User: The target is a YlbF family regulator, with this sequence: MNVMELAAELGKMIKADPRIEELNRARAAYEADKELQAAVNEYNAQSEALNQEYRKDTPDQEFLKLIEERIHALYKQISMNVNMVALNAAQDAVNSFMNEVNGEITYQITGERPCTHDCSTCSGCEH
The starting design is this nanobody: EVQLVESGGGVVQPGGSLRLSCVASRIAFRFSWIAWYRQTPGNQRDWLATISPSGGTNYADSVKGRFTVSRDNAKNTVYLQMNSLRPEDTALYYCRDEILEYWGQGTLVTVSS

Computed backbone of the complex, before any changes:
């Protein structure tokens, strides 16, 4: 089995991992949650309205404040939604899993694991 | 739980450059407004820069032209590129989700000869 065939087998095993299955379920739940999607859609619209007002020669400061307050409320609502929380956790689990996979590959190549984000204990991050 | 982790701090000579990273987890990062602050002992945290979800940026006058904030949504990471560093830039540097009000633990930058 050559390197590319092994890579294909690795990809198949990753696809079948429970963390990937949970990410797929969480994405489907995210898309199906009508209240969440309405909040996301309004967030995007308010963000666009904010950007357009900032580009004006004399932006209306009271209008900017109202839009910013609404954006803040929407971000808090989205962040607290159970399907968003589940999606965020699933994405984090897959990211951690993929970092472990990549770290093992790097270890087999170099004898050393890459730094992820804790530079206080990892010599590789000092460079 | 939401977590922000800064890294990339260190010791650098005046005029040097340093890039800080802020990695976020368990957060709806693509909707986030992330800011950088710094703090010297005995003083308030000073706002430095903010980056919007779409990549729009604002800077404090004290760092404008020397510091650049950027984001990589695929990596849940915000960067602070610091150029032309001065001894007065010596501080503990924090990232913050500006709306949810979560802080990182900070990374130390020391600018000295």
């Amino acid at each position: 089995m050559n390197v590319m065939e092994l890579a294909a087998e690795l990809g198949k095993m990753i696809k079948a991992d429970p963390r990937i299955e949970e990410l797929n379920r969480a994405r489907a739940a995210y898309e199906a949650d009508k209240e969440l999607q309405a909040a996301v859609n309004e967030y995007n619209a308010q963000s666009e309205a904010l950007n357009q007002e900032y580009r004006k020669d004399t932006p209306d400061q009271e209008f900017l404040k109202l839009i910013e307050e609404r954006i803040h409320a929407l971000y808090k609502q989205i962040s607290m939604n159970v399907n968003m929380v589940a999606l965020n956790a699933a994405q984090d689990a897959v990211n951690s899993f993929m970092n472990e996979v990549n770290g093992e590959i790097t270890y087999q190549i170099t004898g050393e694991r890459p730094c992820t984000h804790d530079c206080s204990t990892c010599s590789g991050c000092e460079h | 739980e939401v977590q922000l982790v800064e890294s990339g701090g260190g010791v650098v000579q005046p005029g040097g450059s340093l890039r800080l990273s802020c990695v976020a987890s368990r957060i709806a990062f693509r909707f986030s407004w992330i800011a950088w602050y710094r703090q010297t002992p005995g003083n308030q945290r000073d706002w430095l820069a903010t980056i919007s979800p779409s990549g729009g940026t604002n800077y404090a006058d004290s760092v404008k032209g020397r510091f650049t904030v950027s984001r990589d949504n695929a990596k849940n990471t915000v960067y602070l590129q610091m150029n032309s560093l001065r001894p007065e830039d010596t501080a503990l540097y924090y990232c913050r989700d500006e709306i949810l009000e979560y802080w990182g633990q900070g990374t130390l930058v020391t600018v000295s000869s």
How does it sit on the target?

Advisor: It lies against a helical surface, using CDR1 and CDR3. Numbering runs sequentially along each chain, not by an antibody scheme. In CDR1, F31 nestles among target V40, Y43, Y75 and I78, while W33 meets target Y43 and L50. Binder R26 forms a salt bridge with target D92, A28 rests on target M84, and R30 hydrogen bonds to target Y30. Binder S32 and the CDR3 residues D97, I99 and L100 gather around target Y75, and framework V23 touches target H117.

These structures and all effects on binding are a prediction model's presumably reasonable guesses, not measurements.

User: The first round is I99V. For binding, is it an improvement or a regression?

Advisor: A predicted improvement. In CDR3, I99 lies against target H72 and Y75. Valine keeps both contacts and adds target K76, while binder W33 gains contact with target H72. Valine is still branched and nonpolar but one carbon smaller, which may let the loop settle closer. I99V becomes part of the baseline, the best design so far.

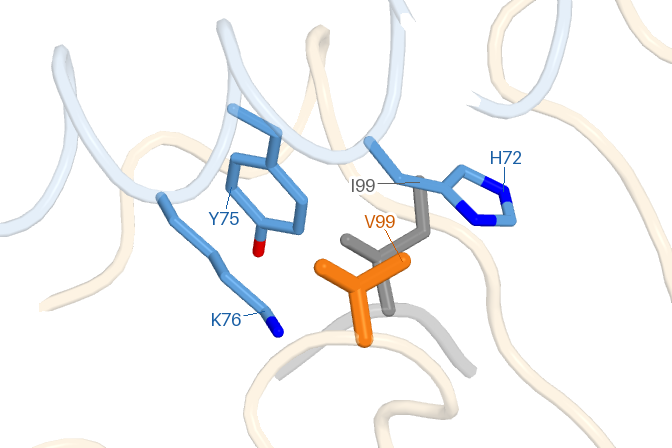
I99V beside target H72, Y75 and K76, with the old side chain gray, the new one orange and target residues blue. Only one of the repeated predictions is pictured each time, with dashes for its possible hydrogen bonds; the text counts only contacts that most of the models share.

User: Could R26G weaken the interaction with the target?

Advisor: Yes, it is predicted to. Glycine makes a backbone hydrogen bond to target D92, but the arginine's packing and salt bridge are gone. Elsewhere, binder P53 gains contact with target Y43 and binder L100 loses target K76. A positive side chain seems better suited to this acidic spot, and R26 stays.

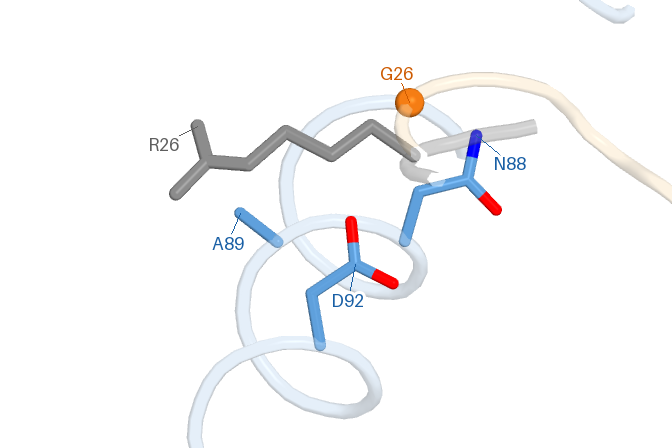
R26G with target N88, A89 and D92.

User: Would D97N be preferred over the baseline for engaging the target?

Advisor: No, the baseline is expected to bind far better. D97 in CDR3 presses against target Y75 and hydrogen bonds to it. With asparagine, the nanobody has no reliable placement. The two side chains are similar in size, so the charge, or the stronger hydrogen bond a carboxylate can accept, probably matters.

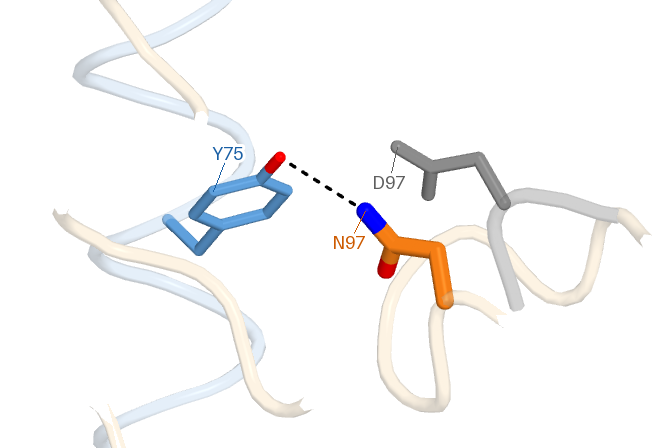
D97N with target Y75.

User: Does the D97S variant bind less or more avidly than the baseline?

Advisor: Much less avidly, by prediction. Serine can hydrogen bond, but it is shorter and uncharged, and no convincing complex emerges. That two neutral polar replacements fare so poorly suggests that polarity alone is not enough beside target Y75. D97 is kept.

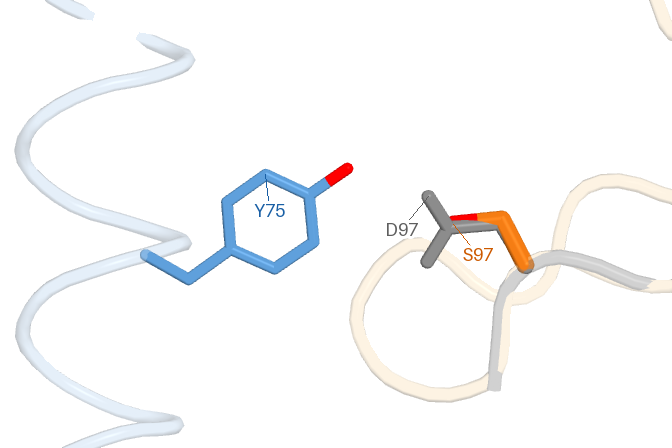
D97S overlaid on the baseline pose, beside target Y75.

User: Is V99T tolerated without loss of affinity?

Advisor: No, predicted affinity drops sharply. V99 sits against target H72, Y75 and K76, and with threonine the binding arrangement becomes uncertain. Threonine has nearly the same shape but trades a methyl for a hydroxyl, which may be costly to bury here. V99 remains.

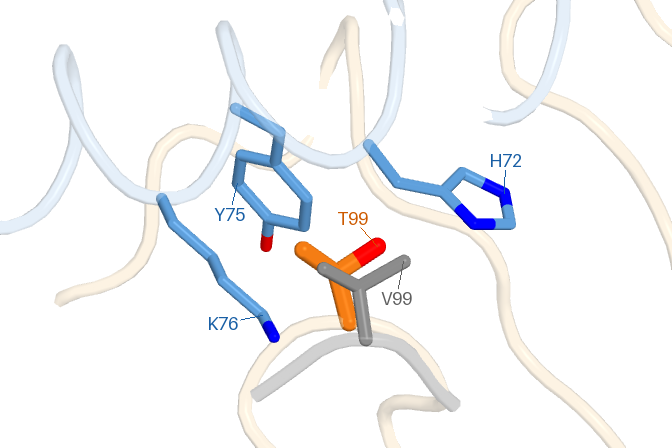
V99T on the baseline pose, with target H72, Y75 and K76.

User: True or false: with R26H, I27G, W33F and P53T, the nanobody no longer binds as well as the baseline.

Advisor: True, modelled binding is far weaker, and the set is dropped. In the baseline, R26 pairs with target D92 and W33 leans on target I71 and H72. Binder I27 only grazes target Y75 and N88, as P53 does target Y43. The variant cannot be placed with confidence. Losing the arginine and shrinking the aromatic ring could both hurt, but this round cannot separate the four mutations.

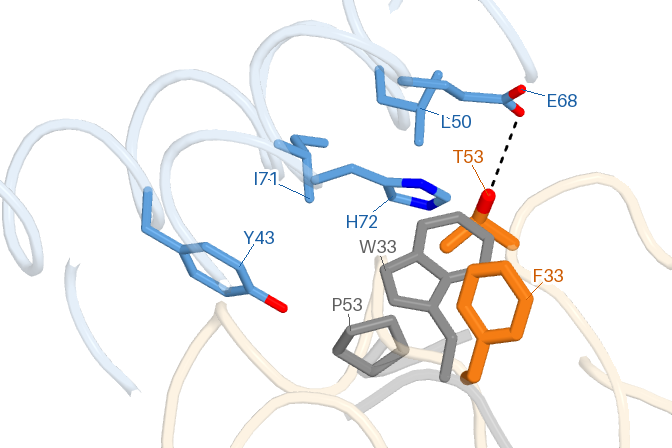
W33F and P53T with target Y43, L50, E68, I71 and H72.

User: Are A28T, W33K, D97L and L100H together an improvement or a regression in binding?

Advisor: A large predicted regression, so none is kept. They alter A28 at target M84, W33 at target I71 and H72, D97 at target Y75, and L100 along target Y75, K76 and S79. No trustworthy pose results. Three nonpolar side chains turn polar or charged while a hydrogen bonding one turns greasy, and any of these could contribute.

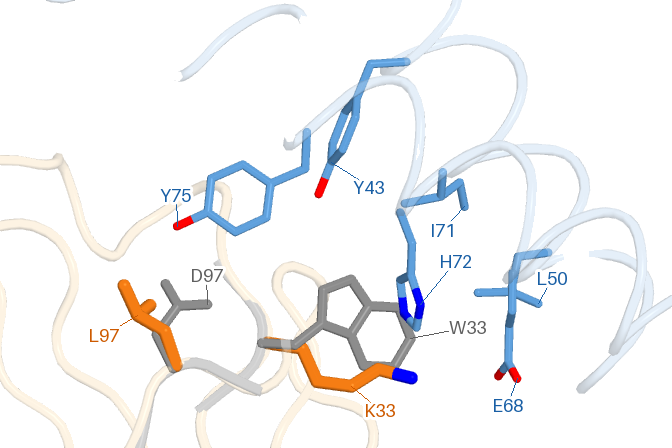
W33K and D97L on the baseline pose, with target residues including I71, H72 and Y75.

User: Could W33L alone weaken the interaction?

Advisor: Yes, it is expected to weaken it greatly. The tryptophan in CDR1 covers target I71 and H72, whereas the leucine variant finds no clear seat. Leucine is hydrophobic too, so the site seems to need something more, perhaps the reach and flat face of the indole. W33 stays.

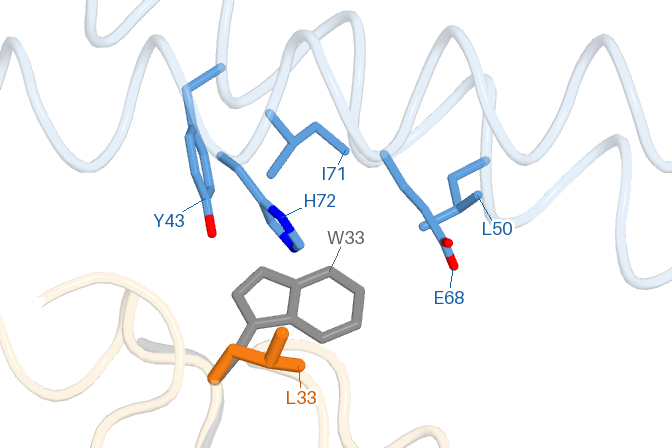
W33L on the baseline pose, with target Y43, L50, E68, I71 and H72.

User: Would G56R be preferred over the baseline?

Advisor: Yes, it is predicted to bind better. G56 in CDR2 has no lasting contact with the target, while arginine reaches target Y54. Its long chain and flat, charged tip suit an aromatic ring and plausibly extend the interface. G56R joins I99V in the baseline.

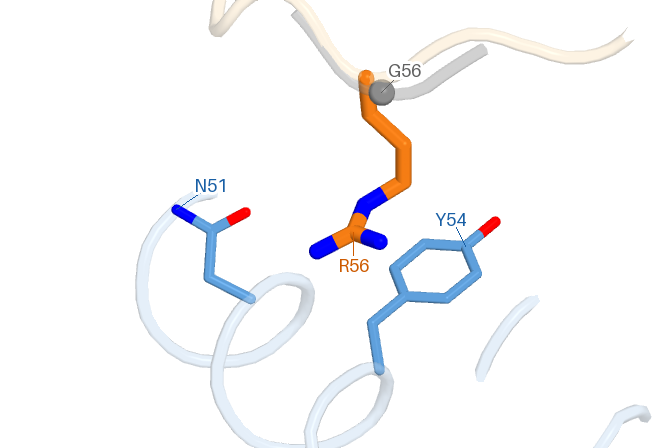
G56R with target N51 and Y54.

User: Does A28L make the nanobody bind less or more avidly?

Advisor: Far less avidly, as modelled. A28 in CDR1 rests on target M84. Leucine keeps that contact and adds target S79, binder I27 meets target M84 and L87, and binder S54 hydrogen bonds to target N51. However, R26 stops packing against target D92. The extra bulk may shift the loop unfavorably, though the contacts hardly explain so large a loss. A28 is retained.

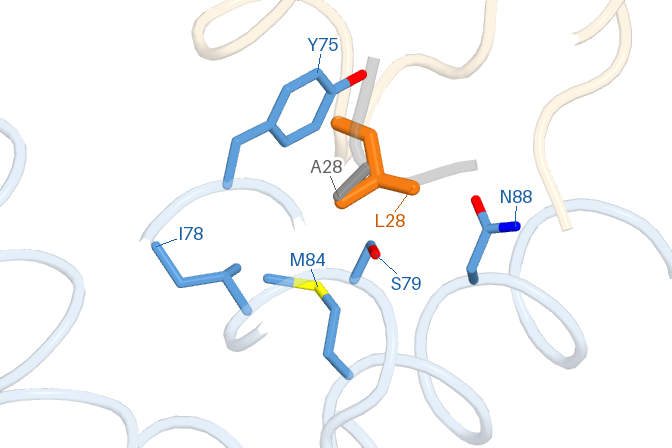
A28L with target Y75, I78, S79, M84 and N88.

User: Is S32A tolerated without loss of affinity?

Advisor: Yes, predicted affinity is about unchanged. Serine and alanine both lie against target Y75 from this CDR1 position, so the hydroxyl appears dispensable. With no clear gain, the baseline stays as it is.

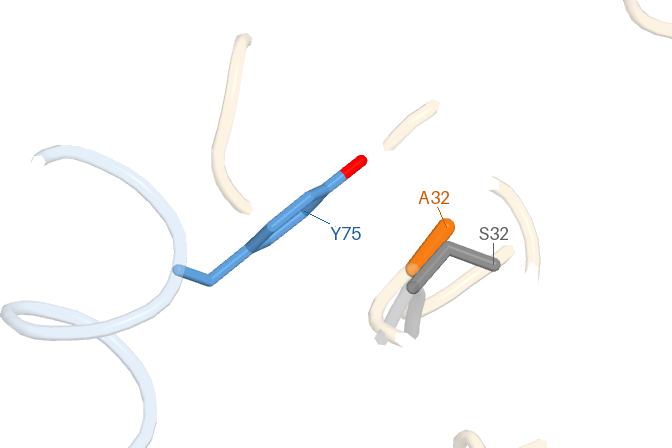
S32A with target Y75.

User: True or false: with F31N, the nanobody no longer binds as well as the baseline.

Advisor: True, it is computed to bind much less well. F31 fills the space among target V40, Y43, Y75 and I78, and its backbone hydrogen bonds to target Y43. Asparagine leaves the complex poorly defined, probably because a small polar amide cannot replace a ring in such hydrophobic surroundings. F31 stays.

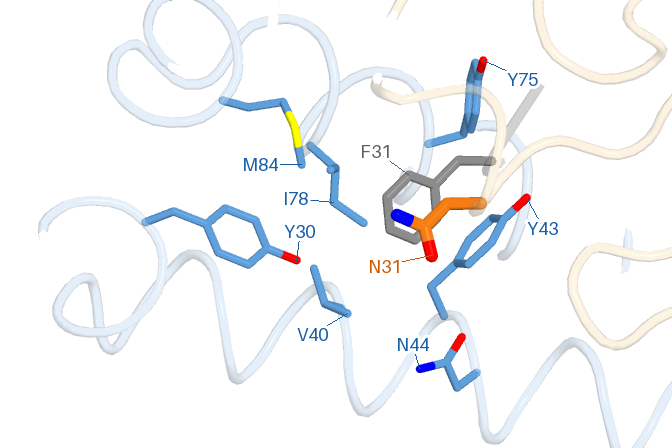
F31N with target residues including V40, Y43, Y75 and I78.

User: Is the combination of I27S, S54I, R56L and D97L an improvement or a regression?

Advisor: A steep regression in predicted binding, and it is discarded. Binder I27 only brushes target Y75 and N88, as S54 does target N51, but R56 lies on target Y54 and D97 bonds to target Y75. The variant has no dependable pose. Earlier rounds make the loss of D97 a suspect, without clearing the other mutations.

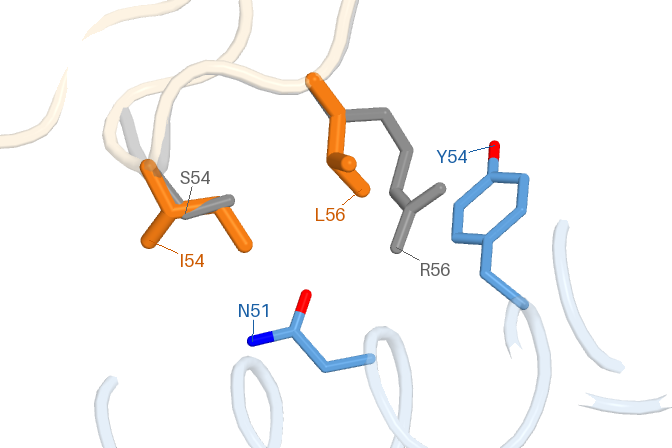
R56L and S54I on the baseline pose, with target N51 and Y54.

User: Could R30Y, F31D, S32T and V99A together weaken the interaction?

Advisor: Yes, severely, according to the prediction, so the baseline holds. Beforehand, binder R30 hydrogen bonds to target Y30, F31 occupies its hydrophobic pocket, S32 touches target Y75, and V99 meets target H72, Y75 and K76. Afterwards, no placement is convincing. A charge in the F31 pocket looks especially costly, but its effect is not isolated.

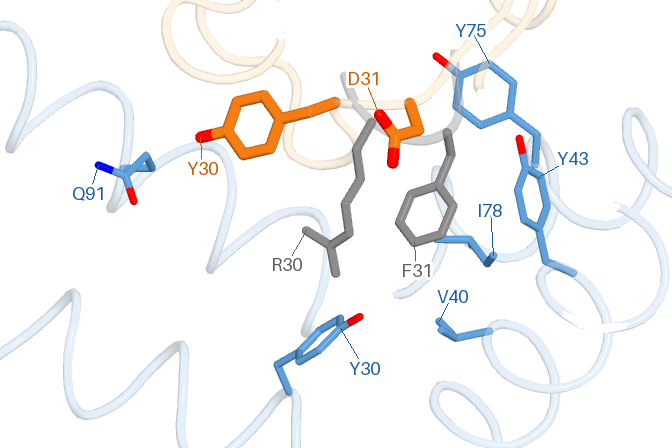
F31D and R30Y on the baseline pose, with target Y30, V40, Y43, Y75, I78 and Q91.

User: Would a variant with F31S, P53T, S54T and L100F be preferred for engaging the target?

Advisor: No, the baseline is predicted to bind far better and is kept. Binder P53 and S54 have only glancing contacts, with target Y43 and N51 respectively. F31S removes the pocket's ring, and L100F puts a bulkier group where leucine meets target Y75, K76 and S79. The new contacts cannot be read reliably. The result fits a need for F31, though all four mutations may play a part.

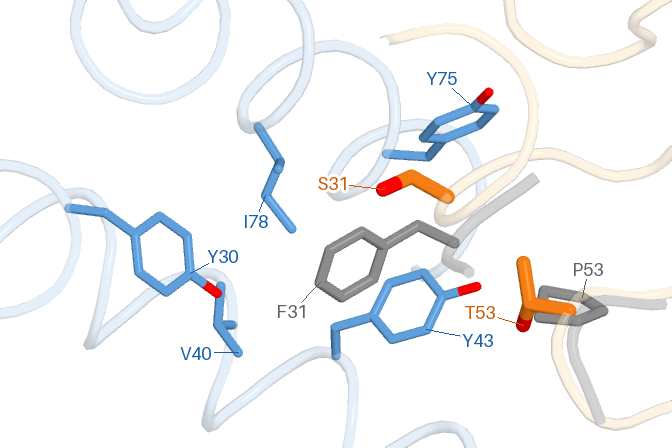
F31S and P53T on the baseline pose, with target Y30, V40, Y43, Y75 and I78.

User: With R30Q, S32A, S52L and P53D, does the nanobody bind less or more avidly?

Advisor: More avidly, by prediction. In CDR2, P53 only skims target Y43, whereas D53 packs against it and hydrogen bonds to target Y43 and S47. Binder S54 gains a hydrogen bond to target N51, and L52 lightly touches target L50, where S52 has no steady partner. In CDR1, Q30 gives up the hydrogen bond to target Y30 for a faint contact, and A32 stays on target Y75. The new bonds are a tempting explanation, but the gain belongs to the set, and all four enter the baseline.

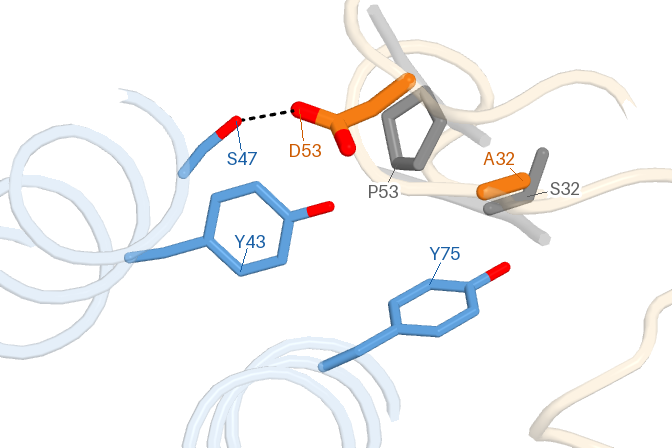
P53D and S32A with target Y43, S47 and Y75.

User: Is L52F tolerated without loss of affinity?

Advisor: No, a large loss is predicted. L52 just reaches target L50, and phenylalanine holds no stable contact with the target. So small a change in contacts does not explain the result, although the rigid ring might disturb CDR2 or its neighbors. L52 stays.

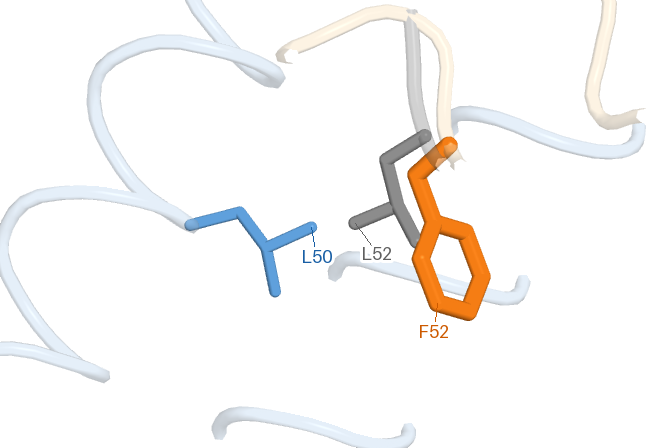
L52F with target L50.

User: True or false: on the current baseline, F31N leaves the nanobody binding less well.

Advisor: True, expected binding is again far weaker. F31 still sits among target V40, Y43, Y75 and I78, and asparagine again yields no credible complex. The revised CDR2 apparently cannot make up for the missing ring, so F31 is kept.

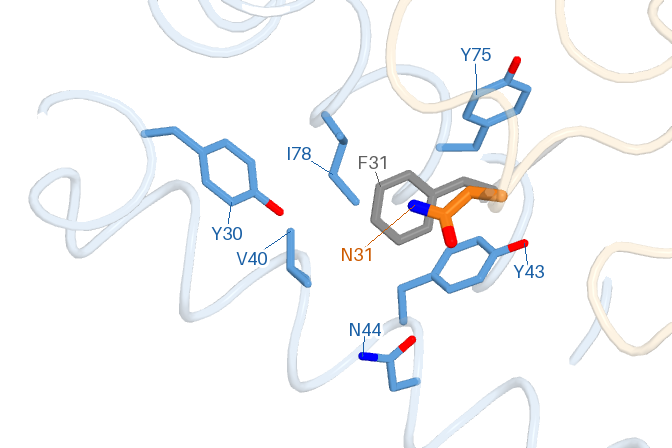
F31N on the baseline pose, with target Y30, V40, Y43, N44, Y75 and I78.

User: For binding, is D53P an improvement or a regression?

Advisor: Neither, it is predicted to perform on par. Restoring proline trades the hydrogen bonds to target Y43 and S47 for a slight touch on Y43, and binder S54 loses its bond to target N51. Those bonds therefore seem unnecessary for the earlier gain, perhaps because they only repay the cost of taking polar groups out of water. The baseline keeps D53.

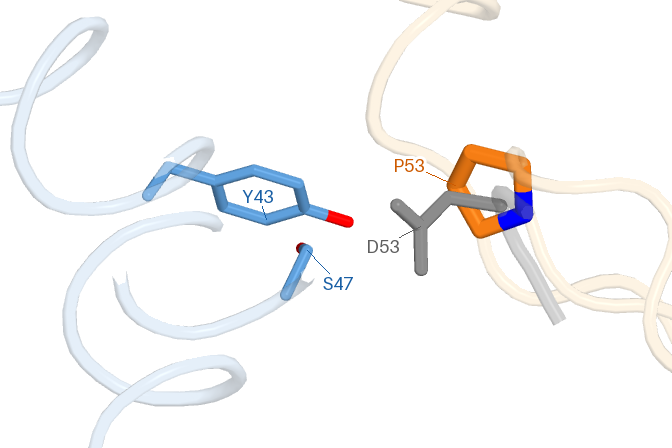
D53P with target Y43 and S47.

User: Which design is best overall?

Advisor: The one carrying R30Q, S32A, S52L, P53D, G56R and I99V, which is predicted to bind far better than the start.
Its sequence is: EVQLVESGGGVVQPGGSLRLSCVASRIAFQFAWIAWYRQTPGNQRDWLATILDSGRTNYADSVKGRFTVSRDNAKNTVYLQMNSLRPEDTALYYCRDEVLEYWGQGTLVTVSS

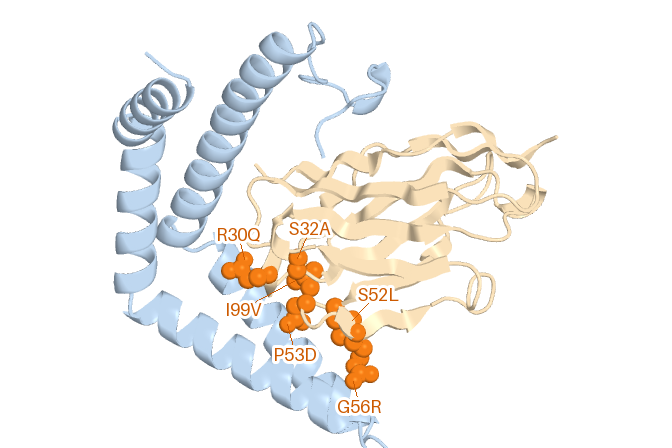
The whole final complex, with the target pale blue, the binder pale orange and side chains that differ from the start as orange spheres.

User: What does this target want from a binder?

Advisor: The predictions favor a close fit around target Y43 and Y75. On the binder, that means aromatic F31 in the hydrophobic pocket, broad W33 against target L50, E68, I71 and H72, and the D97 carboxylate bonded to target Y75. Compact, nonpolar V99 suits the adjoining surface. Binder L100 packs alongside, though it is never varied alone.

At the edges, they favor R26 opposite target D92, a small residue at binder position 28, and R56 on target Y54, even with target R55 close by. Binder position 32 accepts serine or alanine, and 53 accepts proline or aspartate. The benefit of Q30 and L52 over the starting residues is seen only within a group.

The predictions argue against polar replacements at binder positions 31 and 99, neutral ones at 97, smaller ones at 26 and 33, leucine at 28 and phenylalanine at 52. Added contacts alone are no assurance of better predicted binding.